The target is a NifU-like protein from Mycoplasmatota, or possibly one domain of it. The site is mostly helical: one helix presents a mix of hydrophobic, charged and polar side chains, with neighboring helices and loops completing the surface.

Target sequence: MNYSNALIRRQIIIDYYQNPKNFIKEPISDPNYKVIKTKSDSCADQFDLYLLIKDDLLVDLKFSGSGCIISQTTFDFLSKYLINKKLDEVKKLLSAYLEFIFKDVKNPLLAEEFDIFSSVHMQSNRIICATINAKALNEYLTKE

The starting design is a 77-residue minibinder that meets this site with two helices and an N-terminal loop.

Starting sequence: GRRRRSAEPMSEEEMREFARLYRRRARRLRRRIRRSGGDEELRRRYRRLRKAYMELFAWNYRDEEEGIRAFEEYMRQ

Predicted starting complex, target first:
Amino acid sequence: MNYSNALIRRQIIIDYYQNPKNFIKEPISDPNYKVIKTKSDSCADQFDLYLLIKDDLLVDLKFSGSGCIISQTTFDFLSKYLINKKLDEVKKLLSAYLEFIFKDVKNPLLAEEFDIFSSVHMQSNRIICATINAKALNEYLTKE
Amino acid sequence: GRRRRSAEPMSEEEMREFARLYRRRARRLRRRIRRSGGDEELRRRYRRLRKAYMELFAWNYRDEEEGIRAFEEYMRQ
């Protein structure tokens, strides 16, 4: 798929926003889920991340809350590639994703479809949205 | 306003096509809402559609508030 057209990339993002996979309306109350609360002093986006971890494997990842279209769609898209991975691989994928968003650095760990977000690095307000959830997850997993 | 365009703006032709796609999708959803007697999930989907198109149209502008005003003005034409 050709992601170089600004119009096409926007249509793909809109379609994903209308049909989320791991963004959920209602909080998860199951006590086996770890809950990570995102917060930012510089933006109104607020999300809770819900992680189910078993045997060093990220079995499930959901999130809820509100924010801009980019904060929701980038993390929903990313979450598809994180679920059912060992935590070491999840951290590698998060690092590759963050470098891609900040600097448009390509990485073979990231699927070609991440290119729908290739222009985000050009605008600082989009970088904030695209990284709020990924940073929170990465910080949590790094602390253990 | 041309003076405040972002690093990756849509061309004028792309903006016209973007607006056409929005109007078509919005019309389809309004029809579905009417046929359903005002289904709440469809109304939420319509609000999400409008928000998404508005936010991504505003990416054509460095200033987000200017972009939102431009979207509203553009869609009235």

All structures and changes in binding described here come from computation, not measurement. Each trial makes one or more substitutions in the incumbent, the best binder so far.

## Trial 1: p.Trp59Gln

Trp59, in the binder's second helix, rests against target Arg10, Ile13, Ile70 and Arg126. Against the starting design, p.Trp59Gln is predicted to give a poorer binder. Glutamine hydrogen-bonds to target Arg10 and still touches Arg126, but loses both isoleucines. The new bond probably cannot replace the ring's broad hydrophobic coverage.

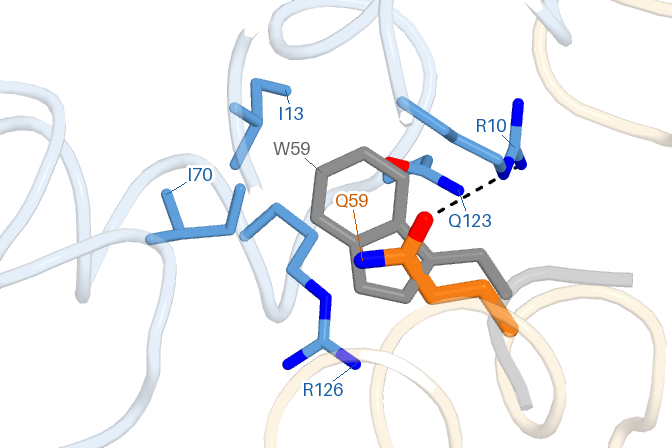
The p.Trp59Gln substitution, with the old side chain in gray, the new one in orange, and target Arg10, Ile13, Ile70, Gln123 and Arg126 in blue. Throughout, dashed lines are the polar contacts of just the one model drawn; some don't hold up in repeat predictions, and the text doesn't count them.

## Trial 2: p.Glu8Asp

Glu8, in the binder's loop, forms a salt bridge with target Arg9, hydrogen-bonds to Ser119 and touches Ala6. Following p.Glu8Asp, predicted binding is enhanced, and the substitution is carried forward. Aspartate keeps both polar links and engages target Arg10 through a second salt bridge and a hydrogen bond from its own backbone. Being one carbon shorter seems to place the carboxylate within reach of both arginines.

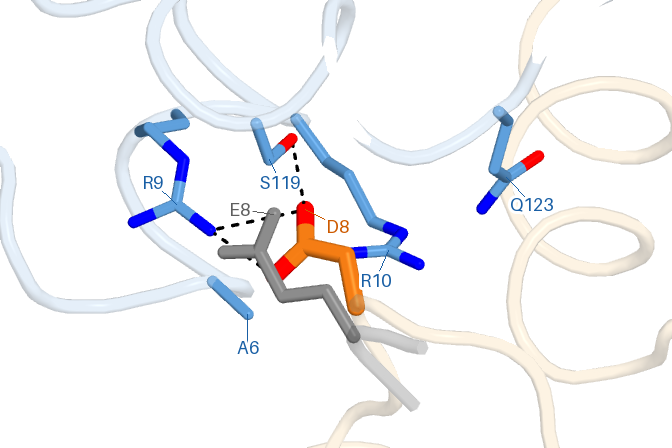
The p.Glu8Asp substitution beside target Ala6, Arg9, Arg10 and Ser119.

## Trial 3: p.Leu56Trp

Leu56, in the binder's second helix, nestles among target Arg10, Ile13, Ile14 and Ile69. With p.Leu56Trp, the modelled interface is much worse than the incumbent's. Tryptophan also reaches target Ile70, but the hydrogen bond from its backbone to Arg10 disappears, and binder Met10 and Glu14 lose contacts. The rigid ring may be too bulky to fit without shifting the binder.

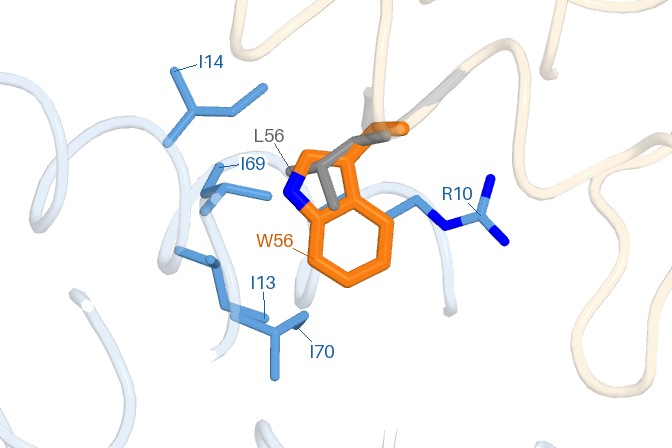
The p.Leu56Trp substitution among target Arg10, Ile13, Ile14, Ile69 and Ile70.

## Trial 4: p.Phe18Arg

Phe18, in the binder's first helix, lies against target Leu7, Arg10 and Ile14. Under p.Phe18Arg, predicted affinity drops sharply. Arginine hydrogen-bonds to target Gln11 and the backbone of Leu7, but gives up the ring's packing. A charged group is probably a poor cover for this largely nonpolar patch.

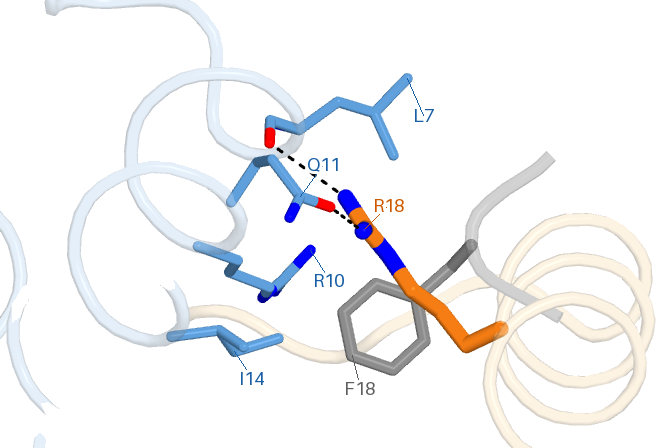
The p.Phe18Arg substitution with target Leu7, Arg10, Gln11 and Ile14.

## Trial 5: p.Glu17Tyr and p.Lys51Leu

Binder Glu17, in the first helix, touches target Leu7. Binder Lys51, in the second, touches target Tyr17 and hydrogen-bonds to the backbone of Gly67. Together, p.Glu17Tyr and p.Lys51Leu are expected to render the binder less potent. The new tyrosine retains the Leu7 contact, while leucine only grazes target Tyr17 and cannot make the hydrogen bond. That lost bond is a plausible cause, though the two substitutions cannot be separated.

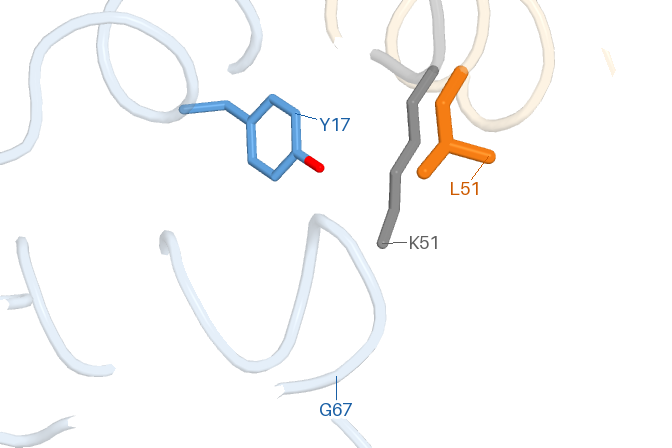
The p.Lys51Leu substitution with target Tyr17 and Gly67.

## Trial 6: p.Asp8Lys and p.Arg48His

Binder Asp8 pairs with target Arg9 and Arg10, while Arg48, in the binder's second helix, leans on target Tyr17. Given p.Asp8Lys and p.Arg48His, the design is predicted to bind far worse. Lysine only brushes target Ala6, histidine scarcely reaches Tyr17, and binder Ser6 finds new partners in target Asp104 and His121. Charge reversal beside two arginines may displace the loop, although the histidine could also contribute.

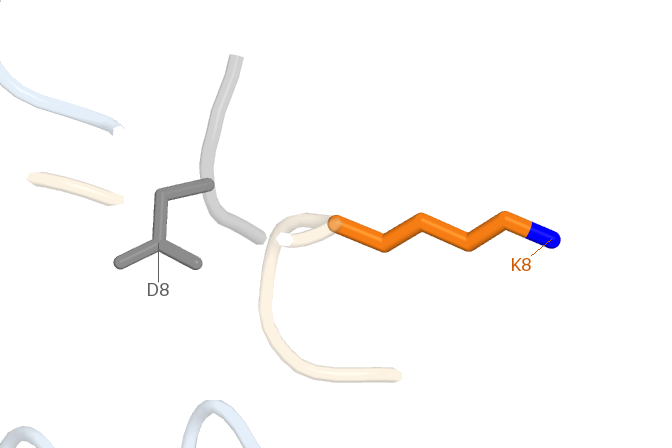
The p.Asp8Lys substitution, with the old binder overlaid on the new pose and no target residue near enough to draw.

## Trial 7: p.Leu49Lys

Leu49, in the binder's second helix, sits against target Gln18 and hydrogen-bonds to it through the binder backbone. Compared with the incumbent, p.Leu49Lys is predicted to leave a much poorer binder. Lysine hardly meets Gln18, and binder Leu21 and Tyr53 lose their packing against target Gln11. These wider losses suggest that leucine helps seat both helices.

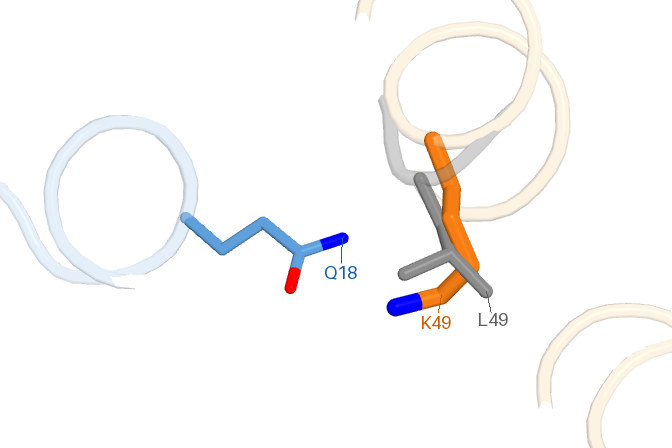
The p.Leu49Lys substitution next to target Gln18.

## Trial 8: p.Leu21Gln

Leu21, in the binder's first helix, contacts target Gln11. Following p.Leu21Gln, computed binding is essentially unaltered, so the incumbent stays. Glutamine makes the same contact, although binder Tyr53 loses its hold on Gln11. With a polar partner, this position may not need a strictly hydrophobic side chain.

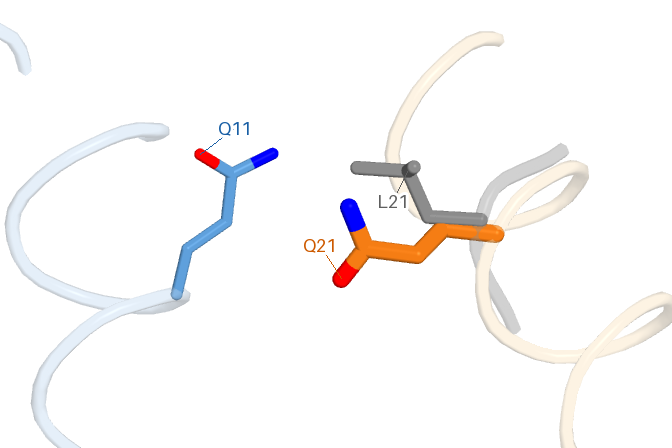
The p.Leu21Gln substitution next to target Gln11.

## Trial 9: p.Arg45Lys

Arg45, in the binder's second helix, uses its backbone to hydrogen-bond to target Gln18. The modelled interface with p.Arg45Lys is about as good as the incumbent's, and arginine is retained. Lysine preserves both the bond and the positive charge, which probably explains the tolerance.

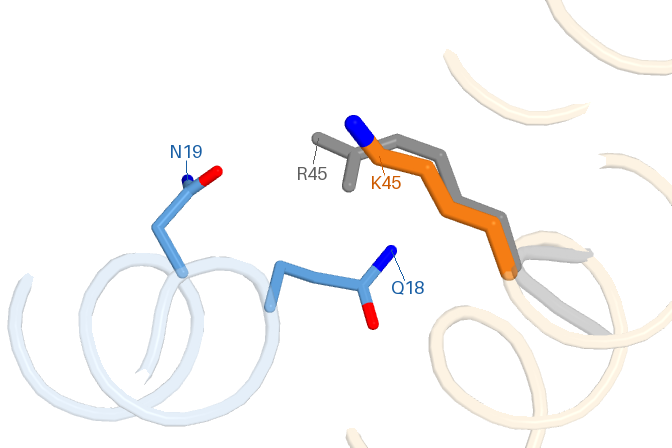
The p.Arg45Lys substitution with target Gln18 and Asn19.

## Trial 10: p.Asp8Tyr

Asp8 ties the binder's loop to target Arg9, Arg10 and Ser119. Under p.Asp8Tyr, predicted affinity goes down. Tyrosine still contacts all three and hydrogen-bonds to Arg9, but both salt bridges and the hydrogen bond to Ser119 are gone. A neutral ring appears to suit the paired arginines less well than a compact negative charge.

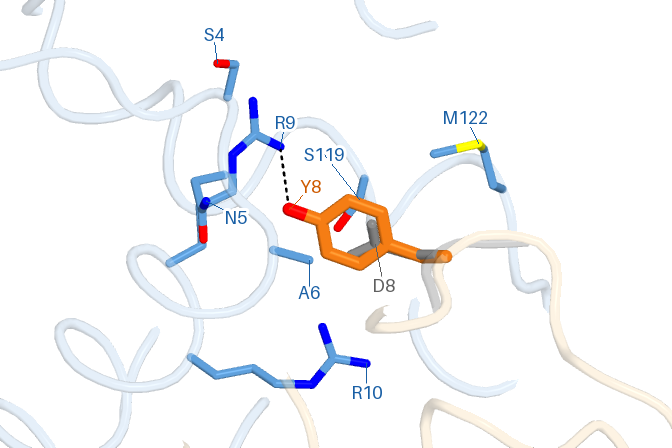
The p.Asp8Tyr substitution with nearby target residues, including Arg9, Arg10 and Ser119.

## Trial 11: p.Ala52Val

Ala52, in the binder's second helix, tucks against target Ile14 and Tyr17. The p.Ala52Val substitution is expected to make the binder less potent. Valine adds a contact with target Ile69, but binder Arg25 loses its salt bridge to target Asp15, and contacts with target Gln18 thin out. The branched side chain may act as a wedge where alanine lets the helices sit close.

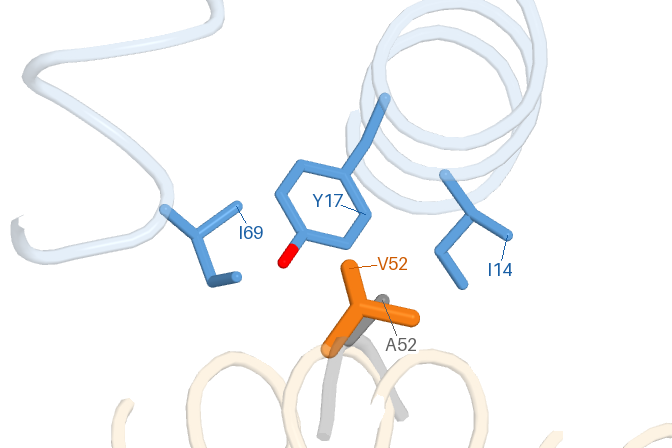
The p.Ala52Val substitution among target Ile14, Tyr17 and Ile69.

## Trial 12: p.Glu55Pro

Glu55, in the binder's second helix, touches target Cys68 and Ile69 and hydrogen-bonds to the latter's backbone. With p.Glu55Pro, the design is predicted to bind much more weakly. Proline loses that bond and only skims Ile69. Lacking a backbone amide hydrogen, it may also distort the helix in the middle of the interface.

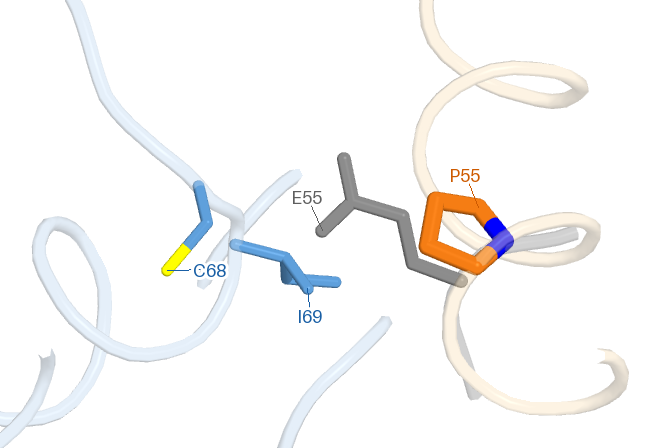
The p.Glu55Pro substitution beside target Cys68 and Ile69.

## Trial 13: p.Glu14Trp

Glu14, in the binder's first helix, hydrogen-bonds to target Asn5 and touches Leu7. Against the incumbent, p.Glu14Trp is predicted to yield a far poorer binder. Tryptophan spreads over target Tyr3, Leu7 and Arg10, while binder Asp8 loses its bonds to target Arg10 and Ser119. The ring seems to gain its contacts at the expense of the loop's polar network.

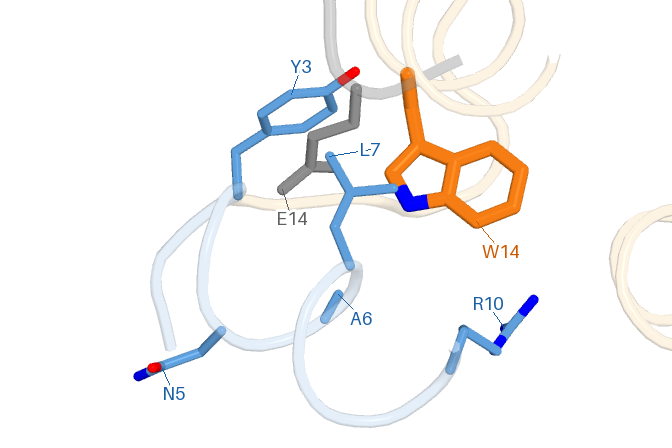
The p.Glu14Trp substitution with target Tyr3, Asn5, Leu7 and Arg10.

## Trial 14: p.Met10Leu and p.Leu56Met

Met10, in the binder's loop, covers target Ala6, Leu7 and Arg10, and binder Leu56 meets target Arg10, Ile13, Ile14 and Ile69. Following p.Met10Leu and p.Leu56Met, predicted binding improves, and both join Asp8 in the incumbent. Leu10 keeps the same partners, while Met56 extends to target Ile70 and preserves the hydrogen bond from its backbone to Arg10. Flexible methionine may fill the isoleucine cluster without the disruption seen with tryptophan, but either substitution could account for the gain.

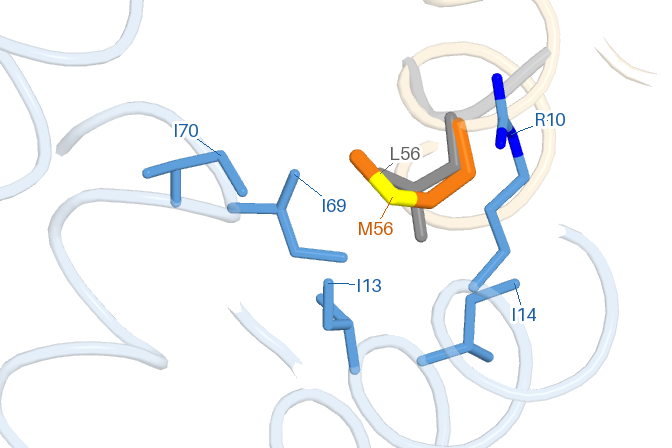
The p.Leu56Met substitution among target Arg10, Ile13, Ile14, Ile69 and Ile70.

## Trial 15: p.Arg44Thr

Arg44, in the binder's second helix, lies near another positive charge, target Lys25. The computed interface with p.Arg44Thr is roughly equal to the incumbent's, so the substitution is not kept. Threonine removes the like-charge pairing but makes no consistent target contact. Any repulsion was probably mild, perhaps screened by water.

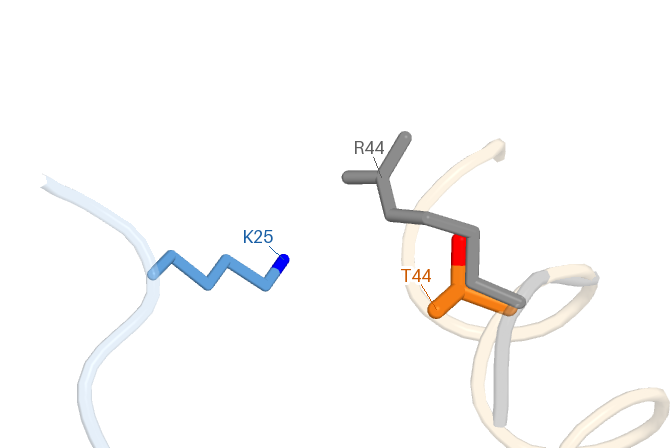
The p.Arg44Thr substitution with target Lys25.

## Trial 16: p.Leu10Lys

Leu10 holds the binder's loop against target Ala6, Leu7 and Arg10. Under p.Leu10Lys, predicted affinity falls steeply. Lysine finds no lasting partner, and binder Asp8 loses some of its contact with target Arg10 and Ser119. Replacing a hydrophobic anchor with a positive charge near Arg10 likely loosens the loop.

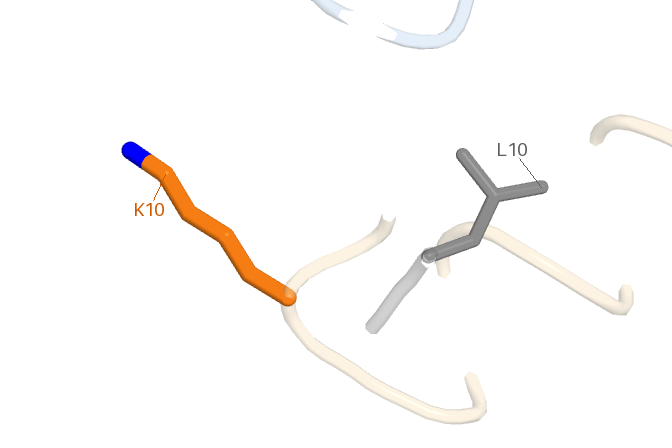
The p.Leu10Lys substitution, with the old binder superimposed on the new pose and no target residue close enough to show.

## Trial 17: p.Leu10Val and p.Phe18Glu

Binder Leu10 and Phe18 both touch target Leu7 and Arg10, with the leucine also reaching Ala6 and the phenylalanine Ile14. Combined, p.Leu10Val and p.Phe18Glu are expected to render the binder far less potent. Valine loses Leu7, and glutamate gains a salt bridge to Arg10 but loses Ile14. The added charge pair apparently cannot offset the lost hydrophobic packing, though each substitution's share is unknown.

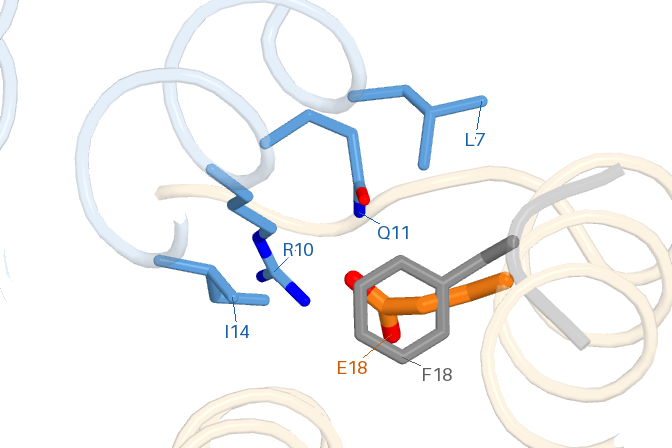
The p.Phe18Glu substitution with target Leu7, Arg10, Gln11 and Ile14.

## Trial 18: p.Asp8Gln and p.Met56Asp

Binder Asp8 bridges target Arg9 and Arg10, while binder Met56 contacts Arg10 and the target's isoleucine cluster. Given p.Asp8Gln and p.Met56Asp, the design is predicted to bind far worse. Glutamine only grazes the arginines. The new aspartate forms a salt bridge with target Arg10 but loses Ile13, Ile69 and Ile70. Removing the loop's charge and placing one in a hydrophobic patch could both be costly.

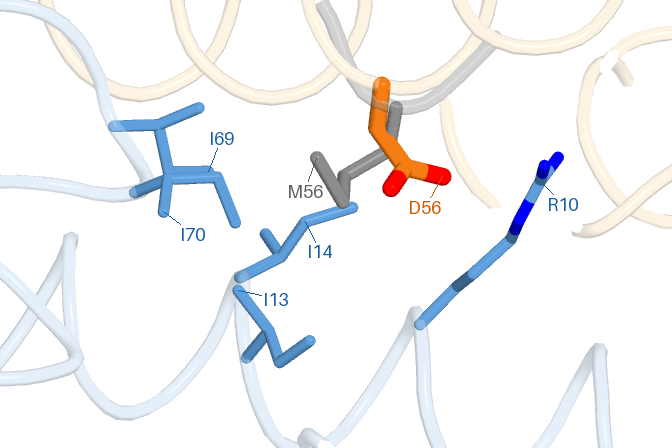
The p.Met56Asp substitution among target Arg10, Ile13, Ile14, Ile69 and Ile70.

## The final design

The best design overall carries p.Glu8Asp, p.Met10Leu and p.Leu56Met. It is predicted to bind better than the starting design, and its interface is modelled with confidence.

Final sequence: GRRRRSADPLSEEEMREFARLYRRRARRLRRRIRRSGGDEELRRRYRRLRKAYMEMFAWNYRDEEEGIRAFEEYMRQ

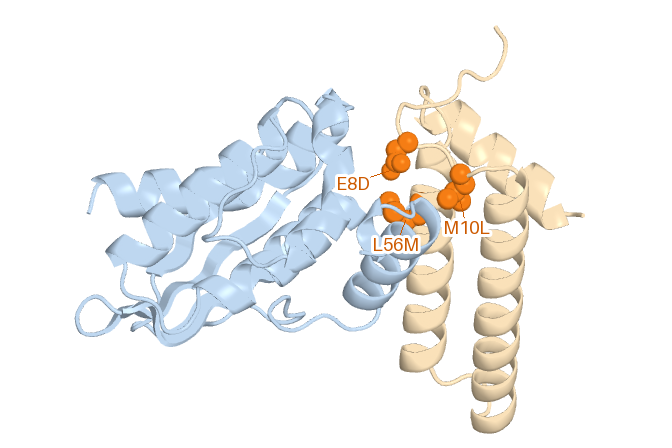
The final complex, with the target in pale blue, the binder in pale orange and the side chains that differ from the start as orange spheres.

## What this target wants

The predictions favor well-fitted hydrophobic coverage of target Leu7 and the cluster of Ile13, Ile14, Ile69 and Ile70. On the binder, that means aromatic rings at 18 and 59, a small alanine at 52, and medium-sized nonpolar side chains at 10 and 56, where leucine and methionine respectively are the best pair tried. Leucine is also preferred to lysine at binder position 49, against target Gln18.

Among polar contacts, the predictions favor a short acidic side chain at binder position 8, reaching both target Arg9 and Arg10. Hydrogen bonds from binder Lys51 and Glu55 to the target backbone look worth keeping, though no trial isolates their value. Binder positions 21, 44 and 45 each tolerate the one alternative tried.

The predictions argue against charges at the binder's hydrophobic anchors, proline at 55, extra bulk at 52, and tryptophan at 14 or 56. Several of these substitutions add a local contact while undoing others, so a new contact is best judged by what happens across the whole interface.